Q: The target is an alpha/beta hydrolase family protein: MGGLGIQQALADAPARVQALVGVTPVPADGFAFDDAGWAFFSSAARDAAVRRAILDLTTGNRLTGVWLDAMVKSSLTHSDVEAFDAYLTAWAKTSIVERIQGQTLPVLVVAGEHDGAVSVETCKTTWLQHYPNARLEVMANAGHYPMDETPVALATVIEKFLREAVAA

The starting binder is a nanobody: EVQLLESGGGLVQPGGSLRLSCAASGRDIDNFLVAWFRQAPGKERELVSEIGIFGGIPYADSVKGRFTISRDNSKNTLYLQMNSLKPEDTAVYYCNARRYYRGRRYDYWGQGTLVTVSS

The predicted pose of the binder on its target:
């Protein structure tokens, strides 16, 4: 969700942005879904079991039930049904590719090794093609949520990148 | 164990169309990420398009609007419809199926089918 919003801000005010970091970022041209995938995702606004299934699949079916239950609880606490539906629609249906191509600022893309929703291959084909100064970090032992799965490793990668990007 | 077999490649004139098929056997791949990659002579293999685990479909910029990836889970088959073909589309096209499950990556490839776009 955040990757698209950050690109929209960059397109609107490019001189103010020194660097970008995208953690498991959705491509600027959005994400097409088939009808079955859309129905499944959109039902998550009203169904904790669907939210749990999405978390399990997007992290490679490799995390414990206790972790999944905690993440479902956090998701329900921090979003309501109407907000969830609005973010999902914006995430899936918005494209700004023509407005952002050619930006030369440093970009870090972080992809989880086990992410089935936004794959390493997708990041290479989209983000690394759209931003000439983009680099990719594949986060070991993480799926779609490195901020919850491997937070220390993620912070380390981001801090190193920002230090290099600012010092240049 | 999954075996992937591509078919439908061949020689076609610029502006023409081809439909590639990839038949999977050994097990159902409906829970896999499925993709078409291609490799032109002297180039690195590149992703053409993939269908993610929830049906999300990214396309390479060079093929967007001309190529359509699809799957038929009842036939355990992946397709690539290629329209408005250009000489730059000449490559070996590979079918790919990947799954991440319980800390393991399962990664299966076909042997490829050649597509040549030439006058």
């Amino acid at each position: 969700m955040g990757g698209l919003g950050i690109q929209q801000a960059l397109a609107d005010a490019p001189a103010r942005v020194q660097a970008l970091v995208g953690v498991t970022p959705v491509p600027a041209d959005g994400f097409a879904f088939d009808d079955a995938g859309w129905a499944f995702f959109s039902s998550a606004a009203r169904d904790a079991a669907v939210r749990r299934a999405i978390l399990d699949l997007t992290t490679g079916n490799r995390l414990t039930g206790v972790w999944l239950d905690a993440m479902v609880k956090s998701s329900l606490t921090h979003s309501d049904v109407e907000a969830f539906d609005a973010y999902l629609t914006a995430w899936a249906k918005t494209s700004i590719v023509e407005r952002i191509q050619g930006q030369t600022l440093p970009v870090l893309v972080v992809a989880g090794e086990h992410d089935g929703a936004v794959s390493v291959e997708t990041c290479k084909t989209t983000w690394l093609q759209h931003y000439p100064n983009a680099r990719l970090e594949v986060m070991a032992n993480a799926g779609h949520y490195p901020m919850d799965e491997t937070p220390v490793a993620l912070a380390t990668v981001i801090e190193k990148f920002l230090r290099e990007a600012v010092a240049a | 164990e999954v075996q992937l077999l591509e078919s439908g490649g061949g020689l076609v004139q610029p502006g023409g169309s081809l439909r590639l098929s990839c038949a999977a056997s050994g097990r159902d791949i409906d829970n896999f990420l499925v993709a078409w990659f291609r490799q032109a002579p002297g180039k690195e293999r590149e992703l053409v398009s993939e269908i993610g685990i929830f049906g999300g479909i990214p396309y390479a910029d060079s093929v967007k609007g001309r190529f359509t990836i699809s799957r038929d889970n009842s036939k355990n088959t992946l397709y690539l419809q290629m329209n408005s073909l250009k000489p730059e589309d000449t490559a070996v096209y590979y079918c790919n199926a990947r799954r991440y499950y319980r800390g393991r990556r399962y990664d299966y490839w076909g042997q490829g089918t050649l597509v040549t776009v030439s006058s």

Where do they meet?

A: The binder's CDR2 lies against the target's hydrophobic Phe40, Phe41, Ile54 and Leu57 and pairs with the backbone at Ala32 and Asp34. CDR1 touches target Gly116, CDR3 reaches Gly60, Asn61 and His114, and the framework covers the helix bearing Glu121. Numbering is sequential along each chain, not an antibody scheme. All structures and binding outcomes here are computed, not measured.

Q: What happens to affinity when L33F, I53M, G56M and I57L are introduced?

A: Predicted affinity rises, and this mutant becomes the baseline, the design that substitutions are added to and compared with. Binder Phe33 extends the leucine's contact with target Gly116 to Ala117 and Ser119, although position 57 loses its backbone bond to target Ala32. The broader ring may help, but the substitutions share the credit.

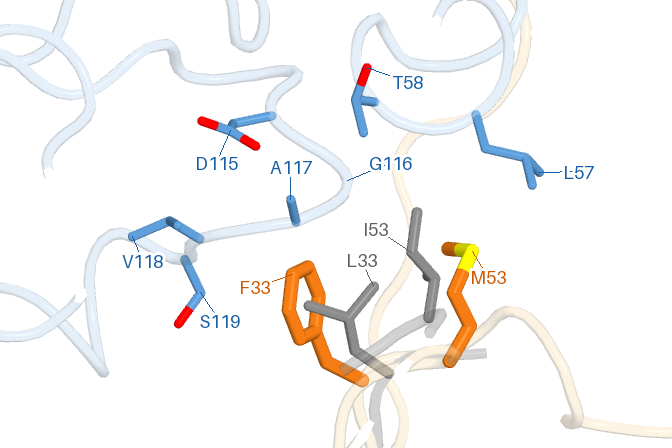
L33F and I53M near target Leu57, Gly116 and Ser119, with old side chains gray, new ones orange and target residues blue. The close-ups each come from a single predicted structure, whose polar contacts are dashed; only those that persist from model to model count as bonds in the text.

Q: In the model, do M56W and P58Y tighten or loosen the complex?

A: They loosen it. Binder Trp56 gains target Phe31, Phe33 and Trp91, and Tyr58 adds a hydrogen bond to target Thr125. These gains do not explain the loss, though the bulk may be hard to accommodate.

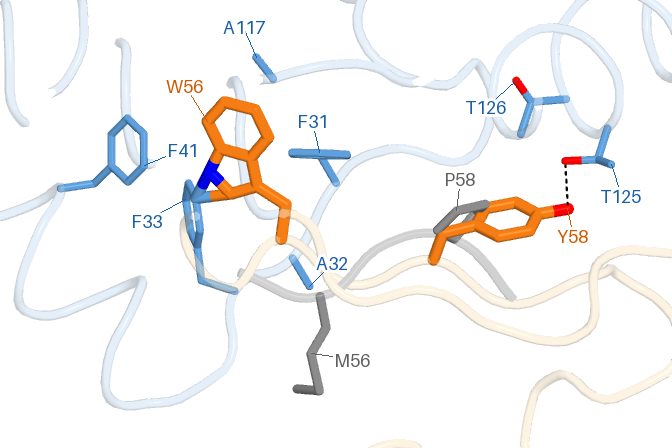
M56W and P58Y near target Phe31 and Thr125, with the old binder laid onto the new pose.

Q: I need a binder at least as good as the baseline. Does F54R with G55T clear that bar?

A: No, it is predicted to fall far short, with no reliable placement on the target. Binder Phe54 normally sits among target Phe33, Phe40, Phe41 and Leu57, where burying a charge is probably costly. Threonine may also restrict a backbone that needs glycine.

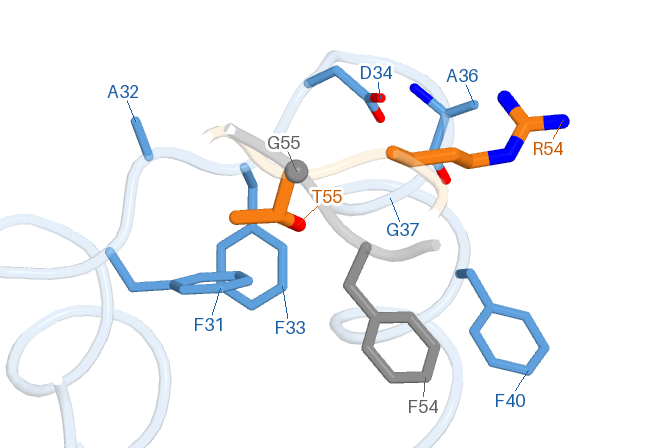
F54R and G55T laid onto the earlier pose, near target Phe33, Asp34 and Phe40.

Q: How would you characterise F32Y with F54M?

A: Favourable: predicted binding improves, and both join the baseline. Neither residue at binder position 32 holds a lasting contact. Met54 keeps target Phe40, Leu57 and Thr58 while trading Phe33 and Phe41 for Ile54, so a flexible hydrophobic chain may fit better.

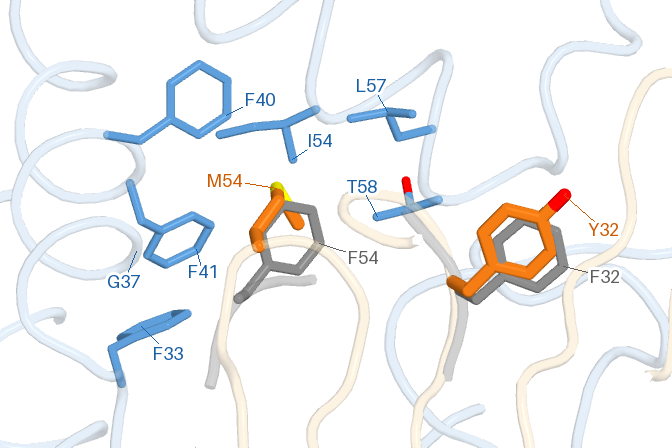
F54M and F32Y, with target Phe40, Ile54 and Leu57.

Q: What happens to affinity with Y59V and R99N?

A: Predicted affinity falls sharply, and the binding arrangement becomes uncertain. In the baseline, binder Tyr59 rests on target Phe31 and Arg99 hydrogen-bonds to target Asn61. The shorter replacements may reach neither.

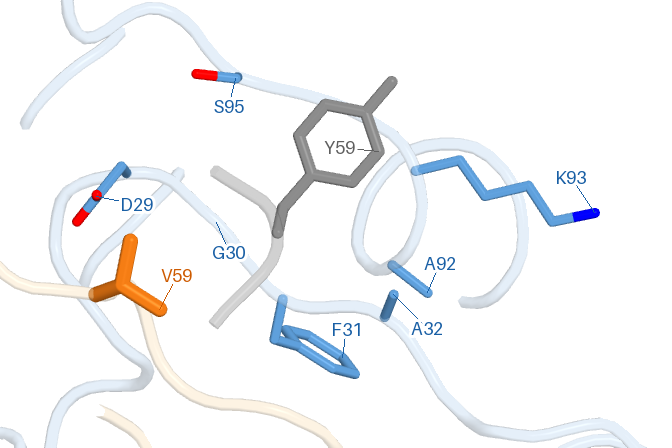
Y59V laid onto the earlier pose, near target Phe31.

Q: Do N31W and Y100N tighten or loosen the modelled complex?

A: They loosen it. Binder Trp31 touches target Leu57, as asparagine does. Asn100 bonds to the backbone of target Glu113 but lacks the tyrosine's packing against that residue. Binder Gly55 also loses its backbone bond to target Asp34, which may contribute.

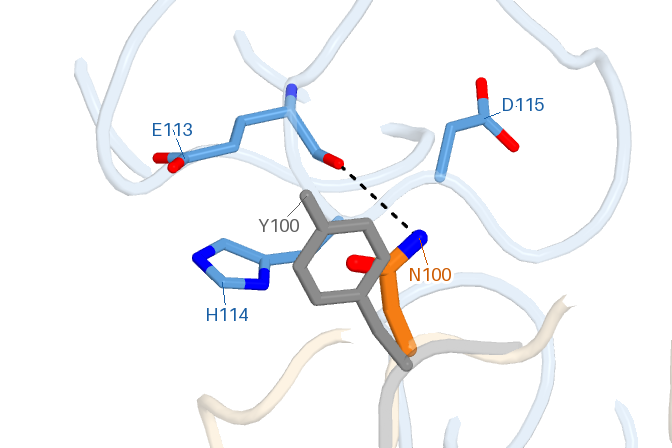
Y100N beside target Glu113 and His114.

Q: Is the mutant with M54F and L57I at least as good as the baseline?

A: Yes, it roughly matches it in prediction, so the baseline stays. Binder Phe54 adds target Phe41, while Ile57 loses the backbone bond to target Ala32. Neither effect is isolated here.

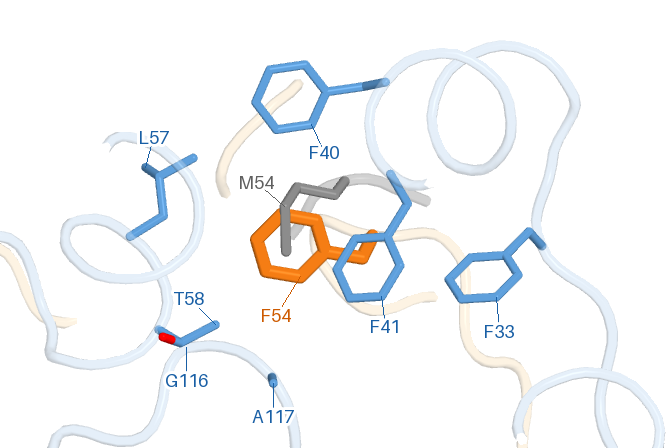
M54F among target Phe40, Phe41 and Leu57.

Q: What is the effect of M53Y with L57I?

A: Unfavourable: predicted binding suffers. Binder Tyr53 adds contact with target Leu57. Ile57 keeps the backbone bond but gives up leucine's packing against target Ala32 and Phe33, a possible cost alongside the tyrosine's bulk.

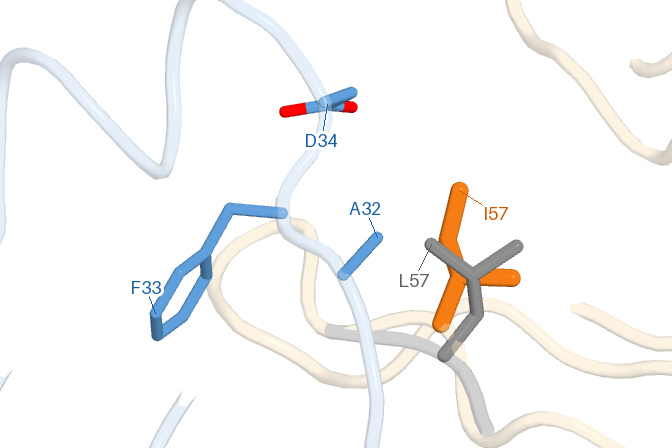
L57I beside target Ala32, Phe33 and Asp34.

Q: What happens to affinity with P58V alone?

A: Predicted affinity rises, and Val58 enters the baseline. It keeps proline's contact with target Thr122 and drops Pro27, while binder Arg105 gains a salt bridge to target Glu121. Valine suits an extended backbone and may let this segment settle better.

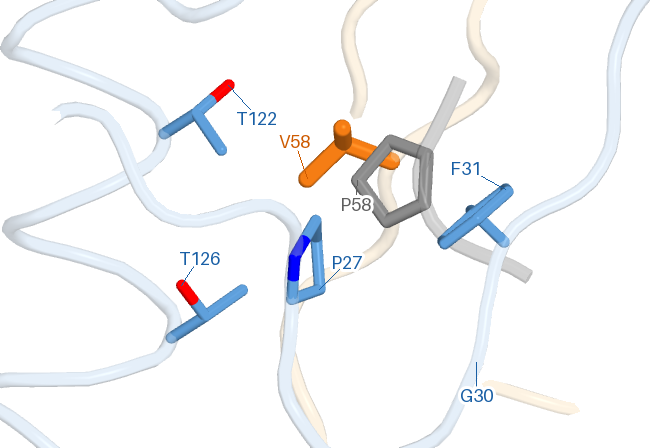
P58V near target Pro27 and Thr122.

Q: Do D30T and M54F tighten or loosen the complex?

A: They loosen the modelled complex. Binder position 30 has no persistent contact either way. Phe54 lacks methionine's contact with target Ala117, and binder Asn31 leaves target Leu57, suggesting a poorer fit.

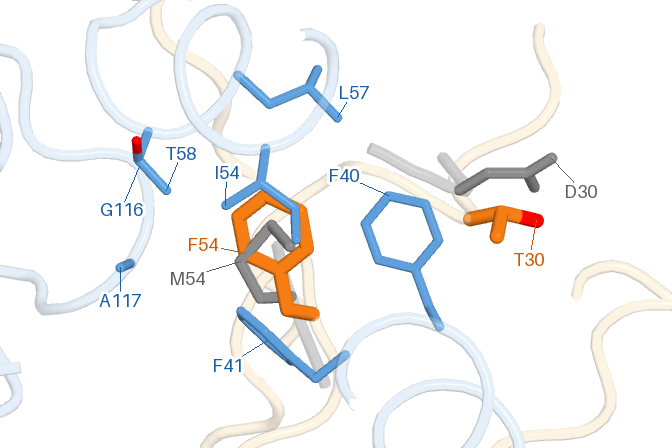
M54F and D30T, with target Phe40, Leu57 and Ala117.

Q: Does E50R with L57Y measure up to the baseline?

A: No, it falls far short in the model, which finds no convincing complex. Binder Glu50 normally hydrogen-bonds to target Ser119 and Thr122, and arginine cannot replace it as an acceptor. Tyrosine may also disturb binder Leu57's usual fit along target Ala32 to Asp34.

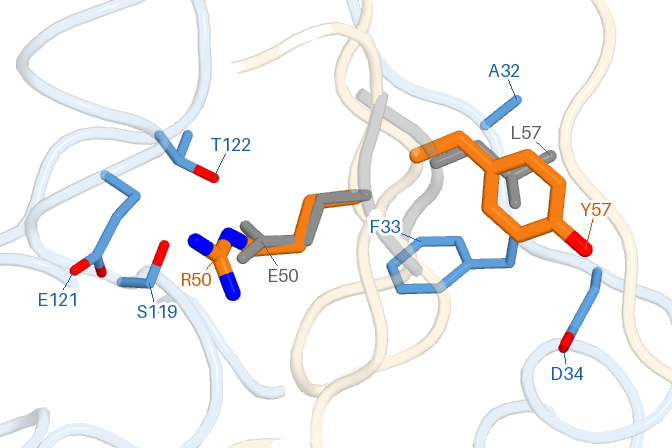
L57Y and E50R laid onto the earlier pose, near target Ala32, Ser119 and Thr122.

Q: How do F33I and R102F affect binding?

A: Unfavourably: it is predicted to weaken. Binder Phe33 covers the target loop from Asp115 to Ser119, whereas isoleucine reaches only Gly116. Position 102 keeps its backbone bond to target Gly60, so the lost coverage is the likelier cause.

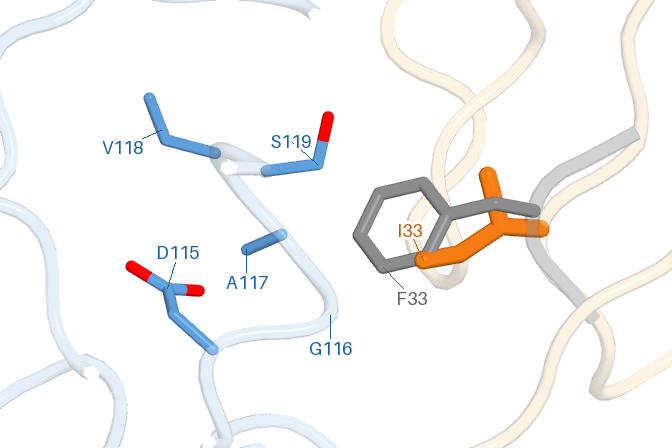
F33I against target Asp115 through Ser119.

Q: What happens to affinity with F33V, G55F, R99L and R102N?

A: Computed affinity falls. Binder Val33 touches only target Gly116, Phe55 trades the backbone bond with target Asp34 for contact with Gly37, and Leu99 loses the bond to target Asn61. A new backbone bond from binder Asn102 to Asn61 apparently cannot compensate.

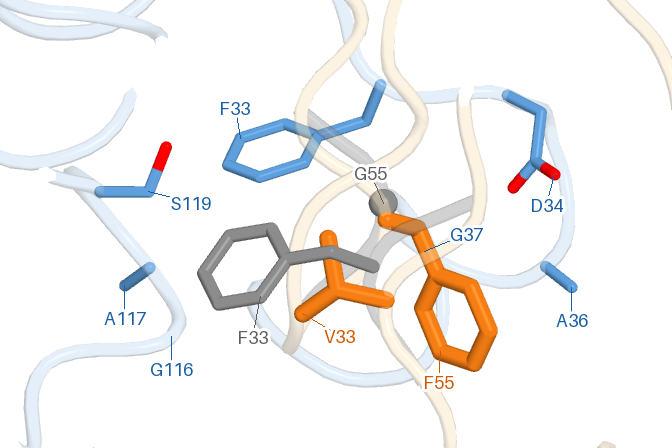
G55F and F33V near target Asp34, Gly37 and Gly116.

Q: Do R99Q and R102T tighten or loosen the modelled complex?

A: They loosen it. Binder Gln99 loses arginine's hydrogen bond to target Asn61, although Thr102 adds a backbone bond there. Arginine's reach may matter at position 99, but this mutant does not isolate it.

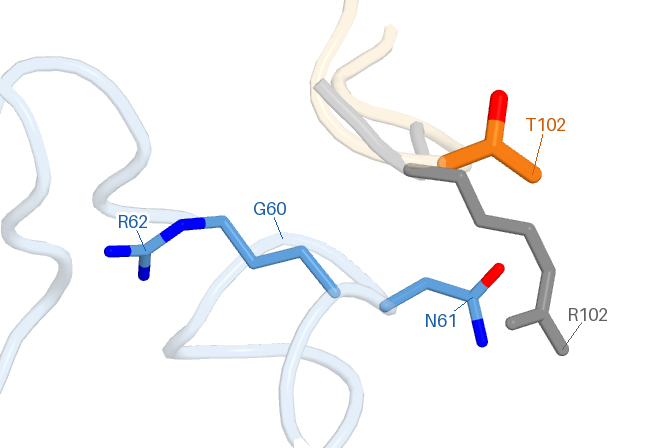
R102T beside target Gly60 and Asn61.

Q: Does M54F alone at least match the baseline?

A: No, predicted binding falls short. Binder Phe54 keeps all of methionine's partners and adds target Gly116, so lost contacts cannot explain it. The rigid ring may simply fit this baseline less comfortably.

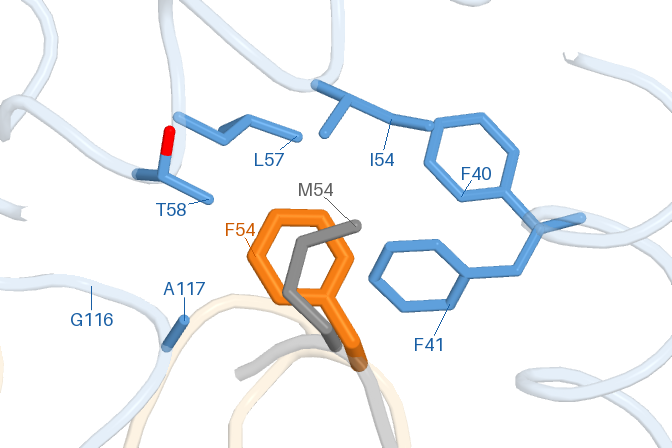
M54F among target Phe40, Phe41, Gly116 and Ala117.

Q: How would you characterise M54F with M56G?

A: Strongly unfavourable: predicted binding suffers badly. Binder Met56 nestles against target Pro27, Phe31, Phe33 and Val118, while glycine only grazes that area. The drop exceeds that of M54F alone, suggesting that Met56's packing matters.

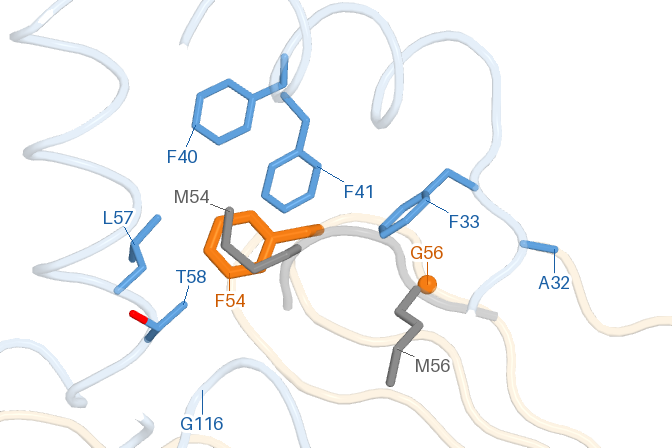
M54F and M56G near target Ala32, Phe33 and Phe40.

Q: What happens to affinity with V34I and R98D?

A: Predicted affinity rises, and both join the baseline. Neither new residue keeps a stable hold on the target, and the salt bridges from binder Arg98 and Arg105 to target Glu121 disappear. The contacts do not explain this gain.

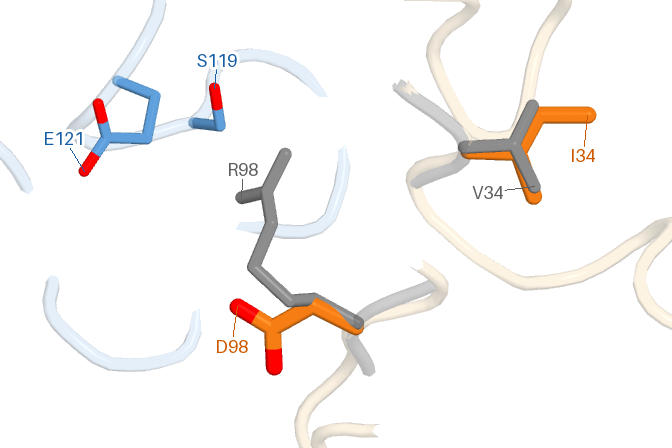
R98D and V34I, with target Ser119 and Glu121.

Q: Do M54L and D107N tighten or loosen the complex?

A: Neither; modelled binding is about the same, and the baseline stays. Binder Leu54 keeps target Phe40 and Ile54 and gains Phe41, but loses Leu57, Thr58 and Ala117. Position 107 has no lasting contact either way. Another nonaromatic, hydrophobic chain seems acceptable at 54.

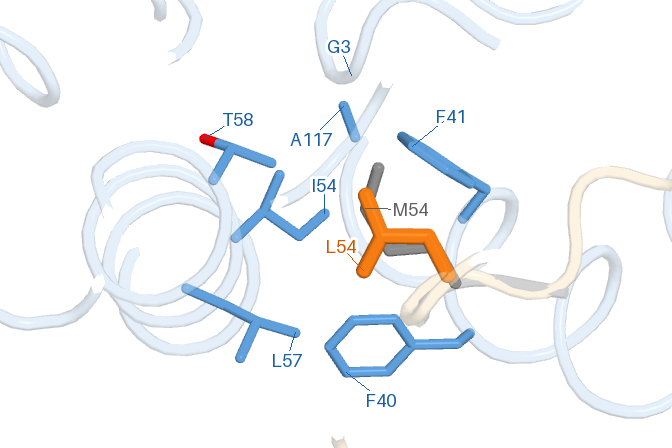
M54L near target Phe40, Phe41 and Ile54.

Q: Which design is best overall?

A: The one carrying F32Y, L33F, V34I, I53M, F54M, G56M, I57L, P58V and R98D. It is predicted to bind far better than the start, with a confidently modelled interface: EVQLLESGGGLVQPGGSLRLSCAASGRDIDNYFIAWFRQAPGKERELVSEIGMMGMLVYADSVKGRFTISRDNSKNTLYLQMNSLKPEDTAVYYCNADRYYRGRRYDYWGQGTLVTVSS

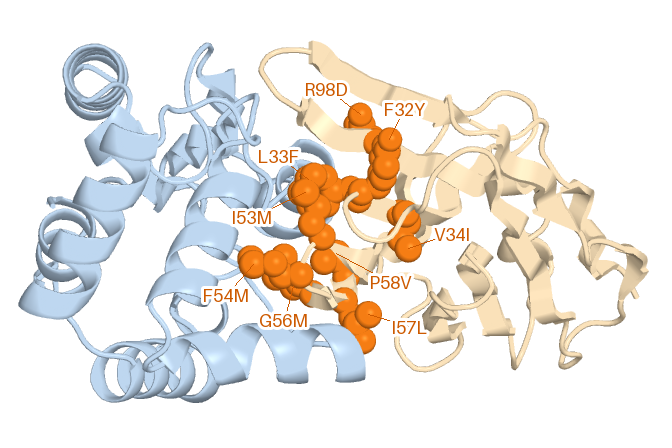
The final complex, with the target pale blue, the binder pale orange and side chains that differ from the start as orange spheres.

Q: What does this target want from a binder?

A: The predictions favour a broad ring at binder position 33, over the target loop around Gly116, and a hydrophobic, adaptable CDR2. That means methionine or perhaps leucine at 54 for the target's Phe40 patch, methionine at 56 against target Phe31 and Phe33, leucine at 57 and valine at 58.

They also favour keeping binder Glu50 and Arg99 for hydrogen bonds, Gly55 for backbone pairing, and Tyr59 and Tyr100 for packing, though that evidence comes from combined substitutions. Salt bridges to target Glu121 appear dispensable.

They argue against shrinking binder positions 33 or 56, against phenylalanine or arginine at 54 and, less certainly, against new aromatic residues elsewhere in CDR2, even when these add contacts.